# Mutational analysis of a nanobody modelled against a Gemmiger helix-turn-helix regulator

The target was a helix-turn-helix transcriptional regulator from Gemmiger, possibly one domain of the full protein. Its site comprised hydrophobic helical residues and their neighbouring loops.

Target sequence: MTKELGQRIRAERTARKMTQEELAERADLHPTYIGQVERGEKSLTIASLEKIVEGLGISFSDLFENLQPPTKPASYAMKCYNIVNSYPEKTQKQFYDVLCAAEKLAK

Starting nanobody (VHH) sequence: QVQLVETGGGLVQPGGSLRLSCTASGFTSSDIFLTWYRQAPGKQRELVAVIGTSDGRTNYTDSVRGRFTISRDNTKNMVYLQMNSLKPEDTAVYYCNVVGNGSWGQGTQVTVSS

The predicted pose of the binder on its target:
Amino acid sequence: MTKELGQRIRAERTARKMTQEELAERADLHPTYIGQVERGEKSLTIASLEKIVEGLGISFSDLFENLQPPTKPASYAMKCYNIVNSYPEKTQKQFYDVLCAAEKLAK
Amino acid sequence: QVQLVETGGGLVQPGGSLRLSCTASGFTSSDIFLTWYRQAPGKQRELVAVIGTSDGRTNYTDSVRGRFTISRDNTKNMVYLQMNSLKPEDTAVYYCNVVGNGSWGQGTQVTVSS
Repeated sequence: MTKELGQRIRAERTARKMTQEELAERADLHPTYIGQVERGEKSLTIASLEKIVEGLGISFSDLFENLQPPTKPASYAMKCYNIVNSYPEKTQKQFYDVLCAAEKLAK
Repeated sequence: QVQLVETGGGLVQPGGSLRLSCTASGFTSSDIFLTWYRQAPGKQRELVAVIGTSDGRTNYTDSVRGRFTISRDNTKNMVYLQMNSLKPEDTAVYYCNVVGNGSWGQGTQVTVSS
């Protein structure tokens, strides 16, 4: 569950050529805790994550941005749903009427 | 299997408010991070907010801090995003997720017209 975050923390730390002890010092955490977190052996909290990102010198959102799986393309059906759903019901009906007319042409 | 269903999006004017809801099921409840992300047209998906289920603490991307509030109802497997003081730059498809989950829900569109 937090294993992916631990791997990300290790990658960010090693990219900055920090030891676990150096990160622990900067984050005001124990070196043993840093090692356990990186290996996925300890659960992370938001409070601990805040300390760790401060110690790494990155933003909280930087840590999460690269954890996402690649965005798969939304289907056209889903794109249509999201467009229509963002409007008031009167406008939704107008979109529906256009789709019905287009459907007749496609047959 | 983790299942994610986002609702509550819509069209609002600048300064308006929306409350997004997410049904997030199929995971253990004791030690997870629940998230909201958003993706604007032509942009990469970005983190908006996170809540830790073990400690209940939250964090937010800087552009929404003070305006958005993530919350959770443990008894109903619901995650919420209260969005206040909306701006045109908040226009995006909003997704909820669980950290470590490899798939996404359909998302919900939020449009803030200028």

Numbering is sequential along each chain and follows no antibody scheme. Structures and outcomes alike were computational predictions, with no laboratory measurement.

Initially, binder Phe33, Leu47, Val50 and Val99 covered a patch including target Ile46, Leu49, Phe60 and Phe64. Binder Asp55 hydrogen-bonded to the target Ile46 backbone, and framework Trp104 lay against target Gln68 and Pro69. Each round mutated the best binder so far, termed the incumbent.

## Round 1. p.Gly102Ala

The p.Gly102Ala variant, modelled with the target, seemed no different as a binder. Alanine, like glycine, only grazed target Pro69 from this CDR3 position, so the added methyl group apparently contributed little. The starting design remained the incumbent.

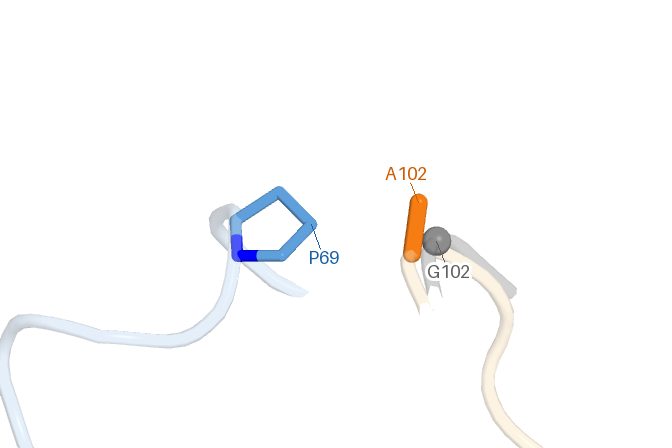
The p.Gly102Ala site is shown beside target Pro69, with the old residue gray, the new side chain orange and the target blue. Each close-up shows one of several predicted models, with close polar atoms joined by dashes; the text follows the consensus of the predictions, so the two can differ.

## Round 2. p.Arg57Phe, p.Thr58Val, p.Asn59Tyr

Once p.Arg57Phe, p.Thr58Val and p.Asn59Tyr were introduced, the nanobody was predicted to bind more loosely, and the set was dropped. In CDR2, Arg57 had rested on target Ile46 and Ala47, Thr58 had made marginal contact, and Asn59 had hydrogen-bonded to target Glu50 while touching Phe60. The variant could not be placed reliably, leaving the responsible mutation unidentified.

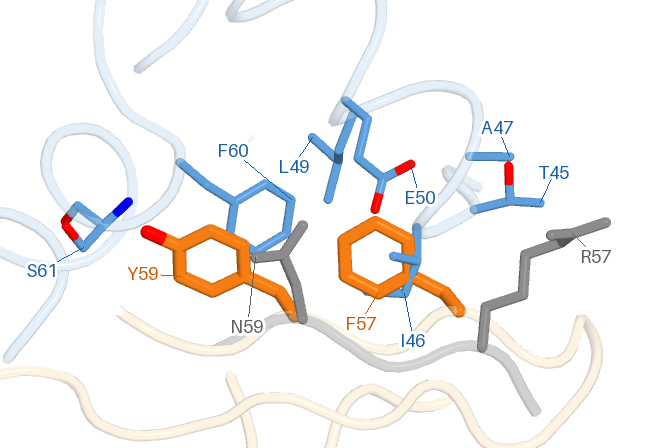
Mutations p.Arg57Phe and p.Asn59Tyr are overlaid on the earlier pose near target Ile46, Ala47, Glu50 and Phe60.

## Round 3. p.Phe33Gln, p.Ser54Val

When p.Phe33Gln and p.Ser54Val were tried, modelled binding dropped, and neither was kept. Phe33 in CDR1 had nestled among target Leu5, Leu44, Thr45, Ile46 and Leu49, whereas Ser54 in CDR2 only brushed the target. No dependable complex emerged. A polar amide plausibly suited this greasy patch poorly, although the valine may also have contributed.

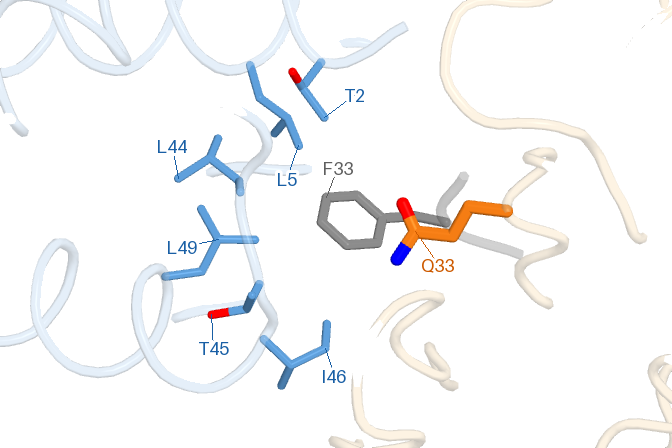
Mutation p.Phe33Gln is overlaid on the earlier pose near target Leu5, Leu44, Ile46 and Leu49.

## Round 4. p.Thr58Ser, p.Gly102Asn

Applied to the incumbent, p.Thr58Ser and p.Gly102Asn favored predicted binding, and both were carried forward. Binder Ser58 stayed marginal to target Ile46 and Glu50, but binder Asn102 settled against target Pro69, which glycine had only skimmed. Framework Gln39 gained a hydrogen bond to target Thr71, and framework Arg45 bonded to the backbone of target Gln68 and Pro69. Closer seating along this loop may explain the gain, though neither mutation was isolated.

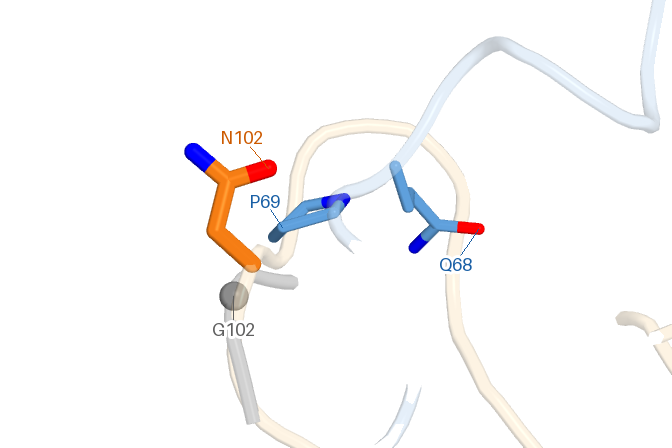
Mutation p.Gly102Asn is shown with target Gln68 and Pro69.

## Round 5. p.Phe33Ile

In the p.Phe33Ile variant, the computed hold on the target was essentially unchanged, and the incumbent stood. Isoleucine kept target Ile46 and reached Phe64 but gave up Thr2, Leu5, Leu44, Thr45 and Leu49. Elsewhere, binder Arg57 gained target Glu50, and binder Val99 left target Leu67. A smaller hydrophobic residue thus appeared sufficient here.

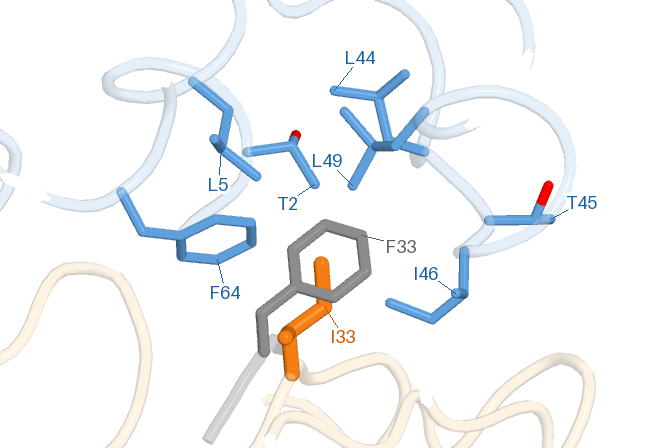
Mutation p.Phe33Ile is shown with target Leu5, Ile46, Leu49 and Phe64.

## Round 6. p.Gly52Tyr, p.Gly100His

Modelled with the target, the variant bearing p.Gly52Tyr and p.Gly100His seemed a much weaker binder and was discarded. Gly52 in CDR2 had lain just within reach of target Ile46, and Gly100 in CDR3 near target Glu4 and Gln68. The variant's placement was uncertain. Either ring may have lacked room or disturbed a loop conformation that relied on glycine.

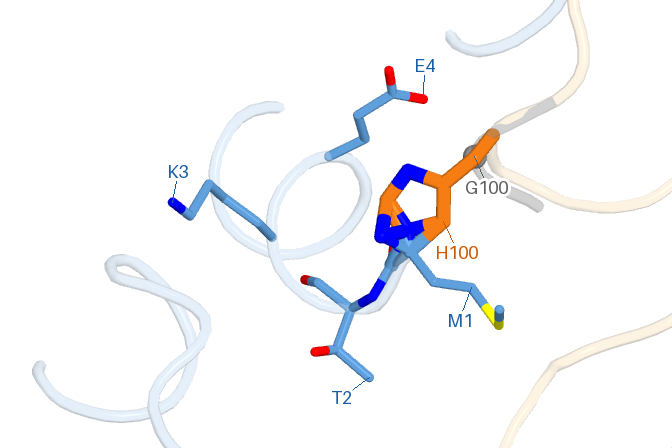
Mutation p.Gly100His is shown with target Met1, Thr2, Lys3 and Glu4.

## Round 7. p.Ile51Phe

Once p.Ile51Phe was introduced, the nanobody was predicted to bind more tightly, and the mutation was retained. Isoleucine had made no consistent target contact, and phenylalanine only brushed target Ile46. Binder Ser54 gained a hydrogen bond to the target Leu44 backbone, while binder Leu47 left target Ser61. The benefit was probably indirect, perhaps arising from the shape of CDR2.

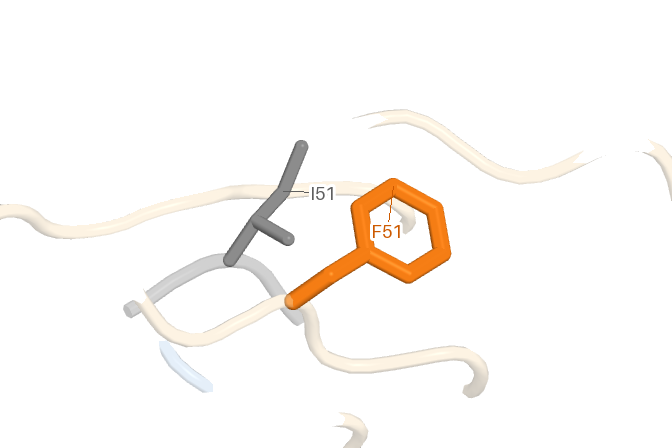
Mutation p.Ile51Phe is shown with no target residue near enough to draw.

## Round 8. p.Ser29Arg

When p.Ser29Arg was tried, modelled binding held steady, and serine was kept. Arginine reached target Met1 from a CDR1 position previously without a stable contact, and binder Leu47 regained target Ser61. Touching a chain terminus, which is often mobile, may have been worth little.

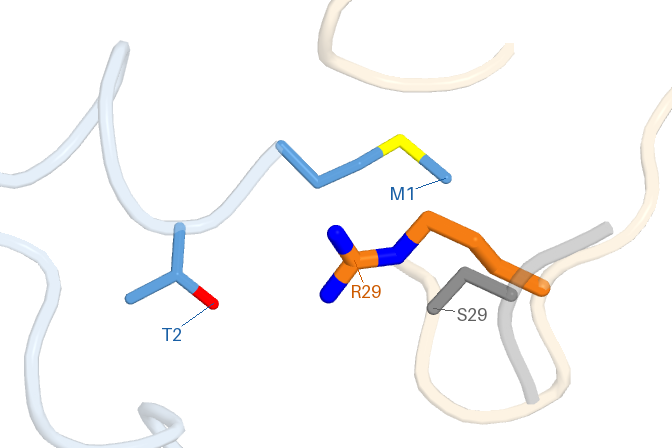
Mutation p.Ser29Arg is shown near target Met1 and Thr2, with the old binder overlaid on the new pose.

## Round 9. p.Phe33Tyr, p.Ser54Tyr, p.Asn59Ser

Applied together, p.Phe33Tyr, p.Ser54Tyr and p.Asn59Ser strongly disfavored predicted binding and were rejected. Binder Tyr33 hydrogen-bonded to the target Leu44 backbone but lost target Thr2, Thr45 and Leu49. Binder Tyr54 exchanged serine's bond to that backbone for packing against target Ser43 and Thr45, while binder Ser59 preserved asparagine's contacts. A hydroxyl in the hydrophobic patch was one possible cost, inseparable from the other changes.

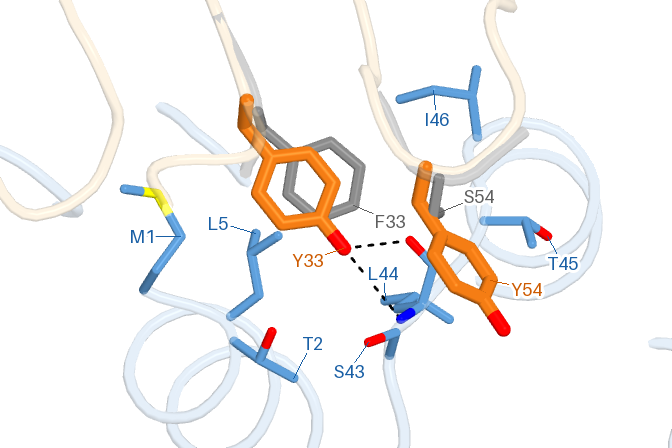
Mutations p.Phe33Tyr and p.Ser54Tyr are shown with target Leu5, Ser43, Leu44, Thr45 and Ile46.

## Round 10. p.Phe51Leu, p.Gly52Arg, p.Arg57Trp

With p.Phe51Leu, p.Gly52Arg and p.Arg57Trp, the computed hold on the target was far weaker, and the incumbent stood. All three CDR2 positions had bordered target Ile46, with only binder Arg57 packed firmly. No reliable pose was obtained. As in round 6, a large residue replaced Gly52, suggesting crowding without establishing it.

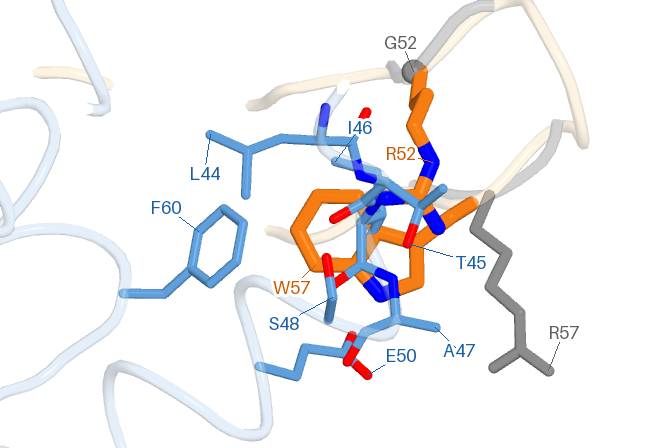
Mutations p.Arg57Trp and p.Gly52Arg are overlaid on the earlier pose near target Thr45, Ile46, Ala47 and Glu50.

## Round 11. p.Thr35Val, p.Asn59Asp, p.Asn102Ala

The modelled variant carrying p.Thr35Val, p.Asn59Asp and p.Asn102Ala seemed a weaker binder and was set aside. Val35 in CDR1 met target Phe64 as threonine had. Binder Asp59 still touched target Phe60 but replaced the hydrogen bond to target Glu50 with a close approach of negative charges, and binder Ala102 largely withdrew from target Pro69. Repulsion and reduced packing were both plausible causes.

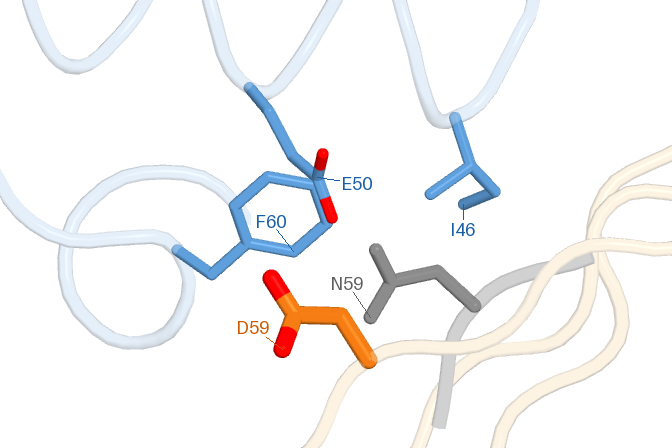
Mutation p.Asn59Asp is shown with target Ile46, Glu50 and Phe60.

## Round 12. p.Asp55Asn

Once p.Asp55Asn was introduced, the nanobody was predicted to bind far more loosely, so aspartate stayed. Asp55 in CDR2 had lain against target Thr45 and Ile46 and hydrogen-bonded to the backbone of Ile46 and Ala47, at the start of a target helix. The variant had no well-defined pose. Because the two side chains are similar in size, the loss probably reflected the carboxylate, which suits the free amide groups and partial positive charge at a helix's amino end.

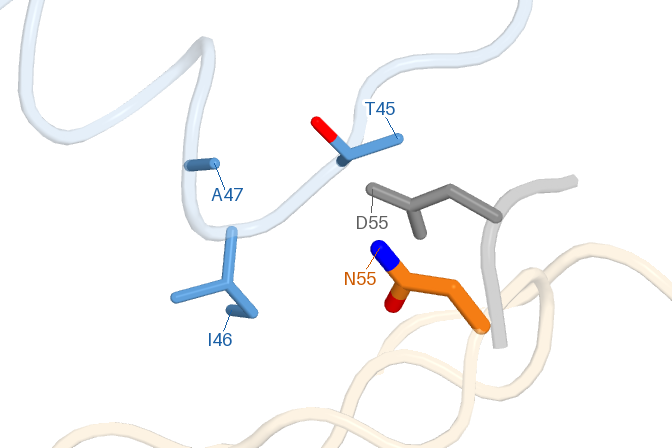
Mutation p.Asp55Asn is shown with target Thr45, Ile46 and Ala47.

## Round 13. p.Thr35Pro, p.Arg57Leu, p.Asn59Tyr

When p.Thr35Pro, p.Arg57Leu and p.Asn59Tyr were tried, modelled binding rose, and all three entered the incumbent. Binder Pro35, Leu57 and Tyr59 kept contact with target Phe64, Ile46 and Phe60, respectively, although packing against target Ala47 and hydrogen bonds to target Glu50 and Leu44 disappeared. Framework Leu47 gained target Phe60, Ser61 and Glu65. Better nonpolar packing may have outweighed the lost bonds. Tyr59 had also appeared in round 2, so that setback probably depended on its accompanying residues.

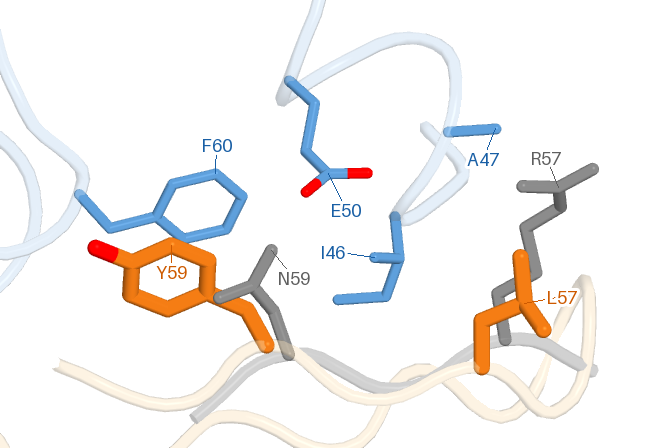
Mutations p.Asn59Tyr and p.Arg57Leu are shown with target Ile46, Ala47, Glu50 and Phe60.

## Round 14. p.Leu57His, p.Val99Asn, p.Asn101Thr

Applied to the incumbent, p.Leu57His, p.Val99Asn and p.Asn101Thr sharply disfavored predicted binding and were not kept. Binder His57 still met target Ile46. In CDR3, residue 99 left target Phe64 and Leu67 for Met1, and residue 101 lost its backbone hydrogen bond to target Gln68. The nanobody shifted, breaking framework bonds to target Glu65, Gln68 and Thr71. Replacing the hydrophobic valine may have helped unseat it.

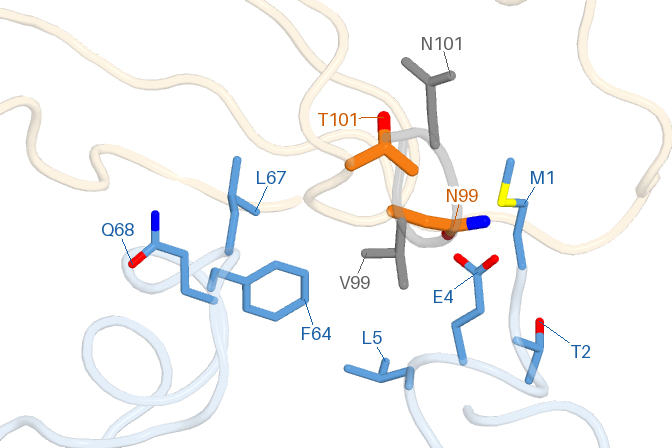
Mutations p.Val99Asn and p.Asn101Thr are shown with target Met1, Phe64, Leu67 and Gln68.

## Round 15. p.Pro35Glu, p.Tyr59Asn

With p.Pro35Glu and p.Tyr59Asn, the computed hold on the target was much weaker, and both were discarded. Binder Asn59 recovered its bond to target Glu50. Binder Glu35 gave up proline's contact with target Phe64 and bonded to target Gln68, which lost its bonds to framework Tyr37 and Arg45. A charge beside the hydrophobic patch may have disrupted this network, and removing the tyrosine ring may have added to the cost.

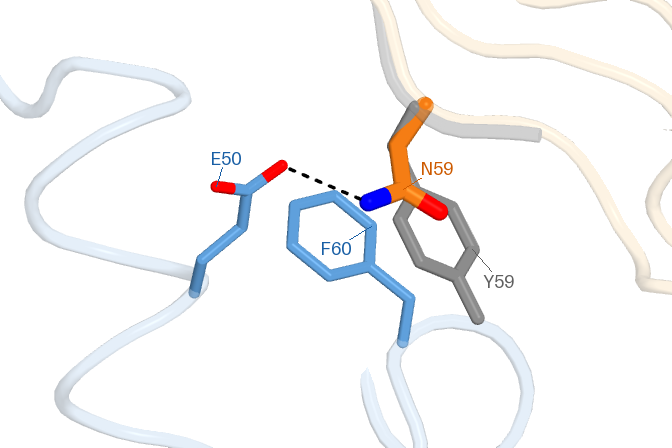
Mutation p.Tyr59Asn is shown with target Glu50 and Phe60.

## Round 16. p.Ser29Tyr, p.Ser58Thr, p.Tyr59Leu

In the modelled complex, the variant with p.Ser29Tyr, p.Ser58Thr and p.Tyr59Leu seemed a far weaker binder, and the incumbent remained. Binder Ser29 had lacked a lasting contact, Ser58 had grazed target Ile46, and binder Tyr59 had rested on target Phe60. Leucine may have substituted poorly for the ring, but without a trustworthy pose the cause stayed unresolved.

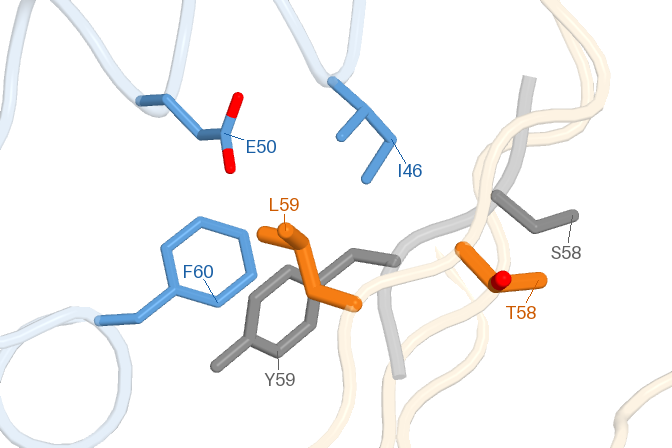
Mutations p.Tyr59Leu and p.Ser58Thr are shown with target Ile46, Glu50 and Phe60.

## Round 17. p.Ser29Asp, p.Asp55Gly, p.Leu57Tyr

Once p.Ser29Asp, p.Asp55Gly and p.Leu57Tyr were introduced, predicted binding became much looser, and none was retained. The new contacts could not be assigned reliably. Binder Ser29 had been peripheral, and Leu57 had covered target Ile46. Given round 12, removing the Asp55 carboxylate from the start of the target helix was the likeliest cause.

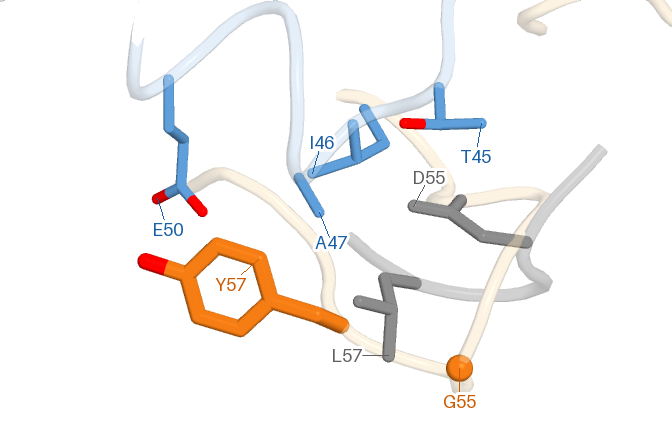
Mutations p.Leu57Tyr and p.Asp55Gly are overlaid on the earlier pose near target Thr45, Ile46, Ala47 and Glu50.

## Round 18. p.Phe33Leu, p.Tyr59Trp

When p.Phe33Leu and p.Tyr59Trp were tried, modelled binding rose, and both were kept. Binder Leu33 retained target Ile46 and Leu49 while releasing Leu5, Leu44 and Thr45, and binder Trp59 stayed against target Phe60. Hydrogen bonds to target Ser43, Phe64 and Glu65 were lost elsewhere, so the contacts alone did not explain the gain. The broader indole may have covered Phe60 better, or leucine may have fitted more easily.

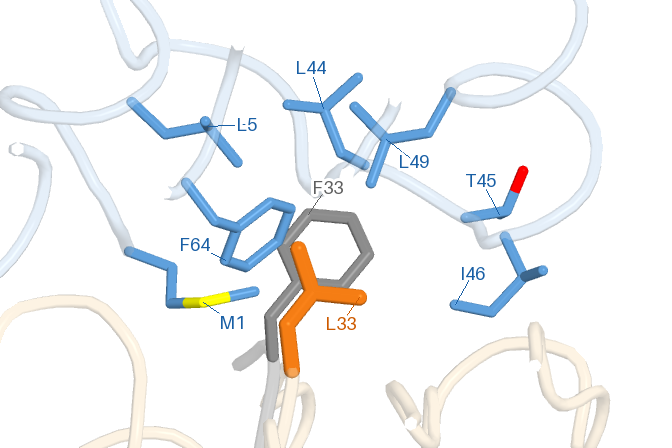
Mutation p.Phe33Leu is shown with target Leu5, Leu44, Ile46, Leu49 and Phe64.

## Final design and predicted preferences

The round 18 variant was the best overall, with a confidently modelled interface and far better predicted binding than the start. It carried p.Phe33Leu, p.Thr35Pro, p.Ile51Phe, p.Arg57Leu, p.Thr58Ser, p.Asn59Trp and p.Gly102Asn.

Final sequence: QVQLVETGGGLVQPGGSLRLSCTASGFTSSDILLPWYRQAPGKQRELVAVFGTSDGLSWYTDSVRGRFTISRDNTKNMVYLQMNSLKPEDTAVYYCNVVGNNSWGQGTQVTVSS

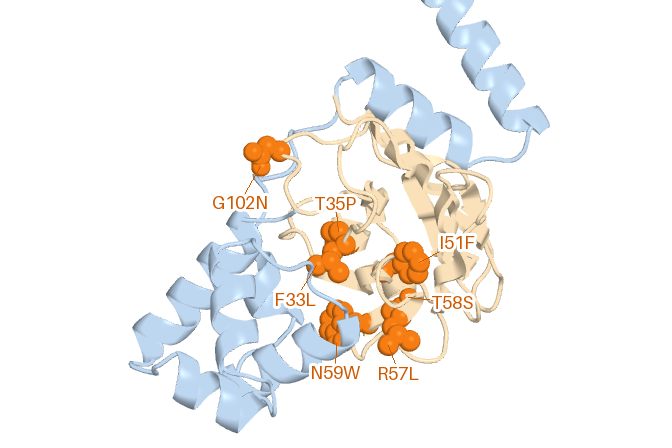
The final complex is shown with the target pale blue, the binder pale orange and side chains differing from the start as orange spheres.

The predictions favored nonpolar cover for target Ile46, Leu49, Phe60 and Phe64. On the binder, this meant a hydrophobic residue at 33, proline at 35, leucine at 57, a large aromatic at 59 and valine at 99, alongside the unmutated Leu47 and Val50. Most of these preferences were inferred from combined mutations. Single mutations supported phenylalanine at 51 and, most strongly, aspartate at 55, facing the backbone of target Ile46 and Ala47. The target loop from Gln68 to Thr71 was held by hydrogen bonds from framework Tyr37, Gln39, Arg45 and Trp104 and from CDR3, with binder Asn102 against target Pro69.

The predictions disfavored neutralizing binder Asp55. With less certainty, they argued against bulk at binder Gly52 or Gly100, polar groups at 33 or 99, aromatic rings at 57, and acidic residues at 35 or 59, the latter lying beside target Glu50.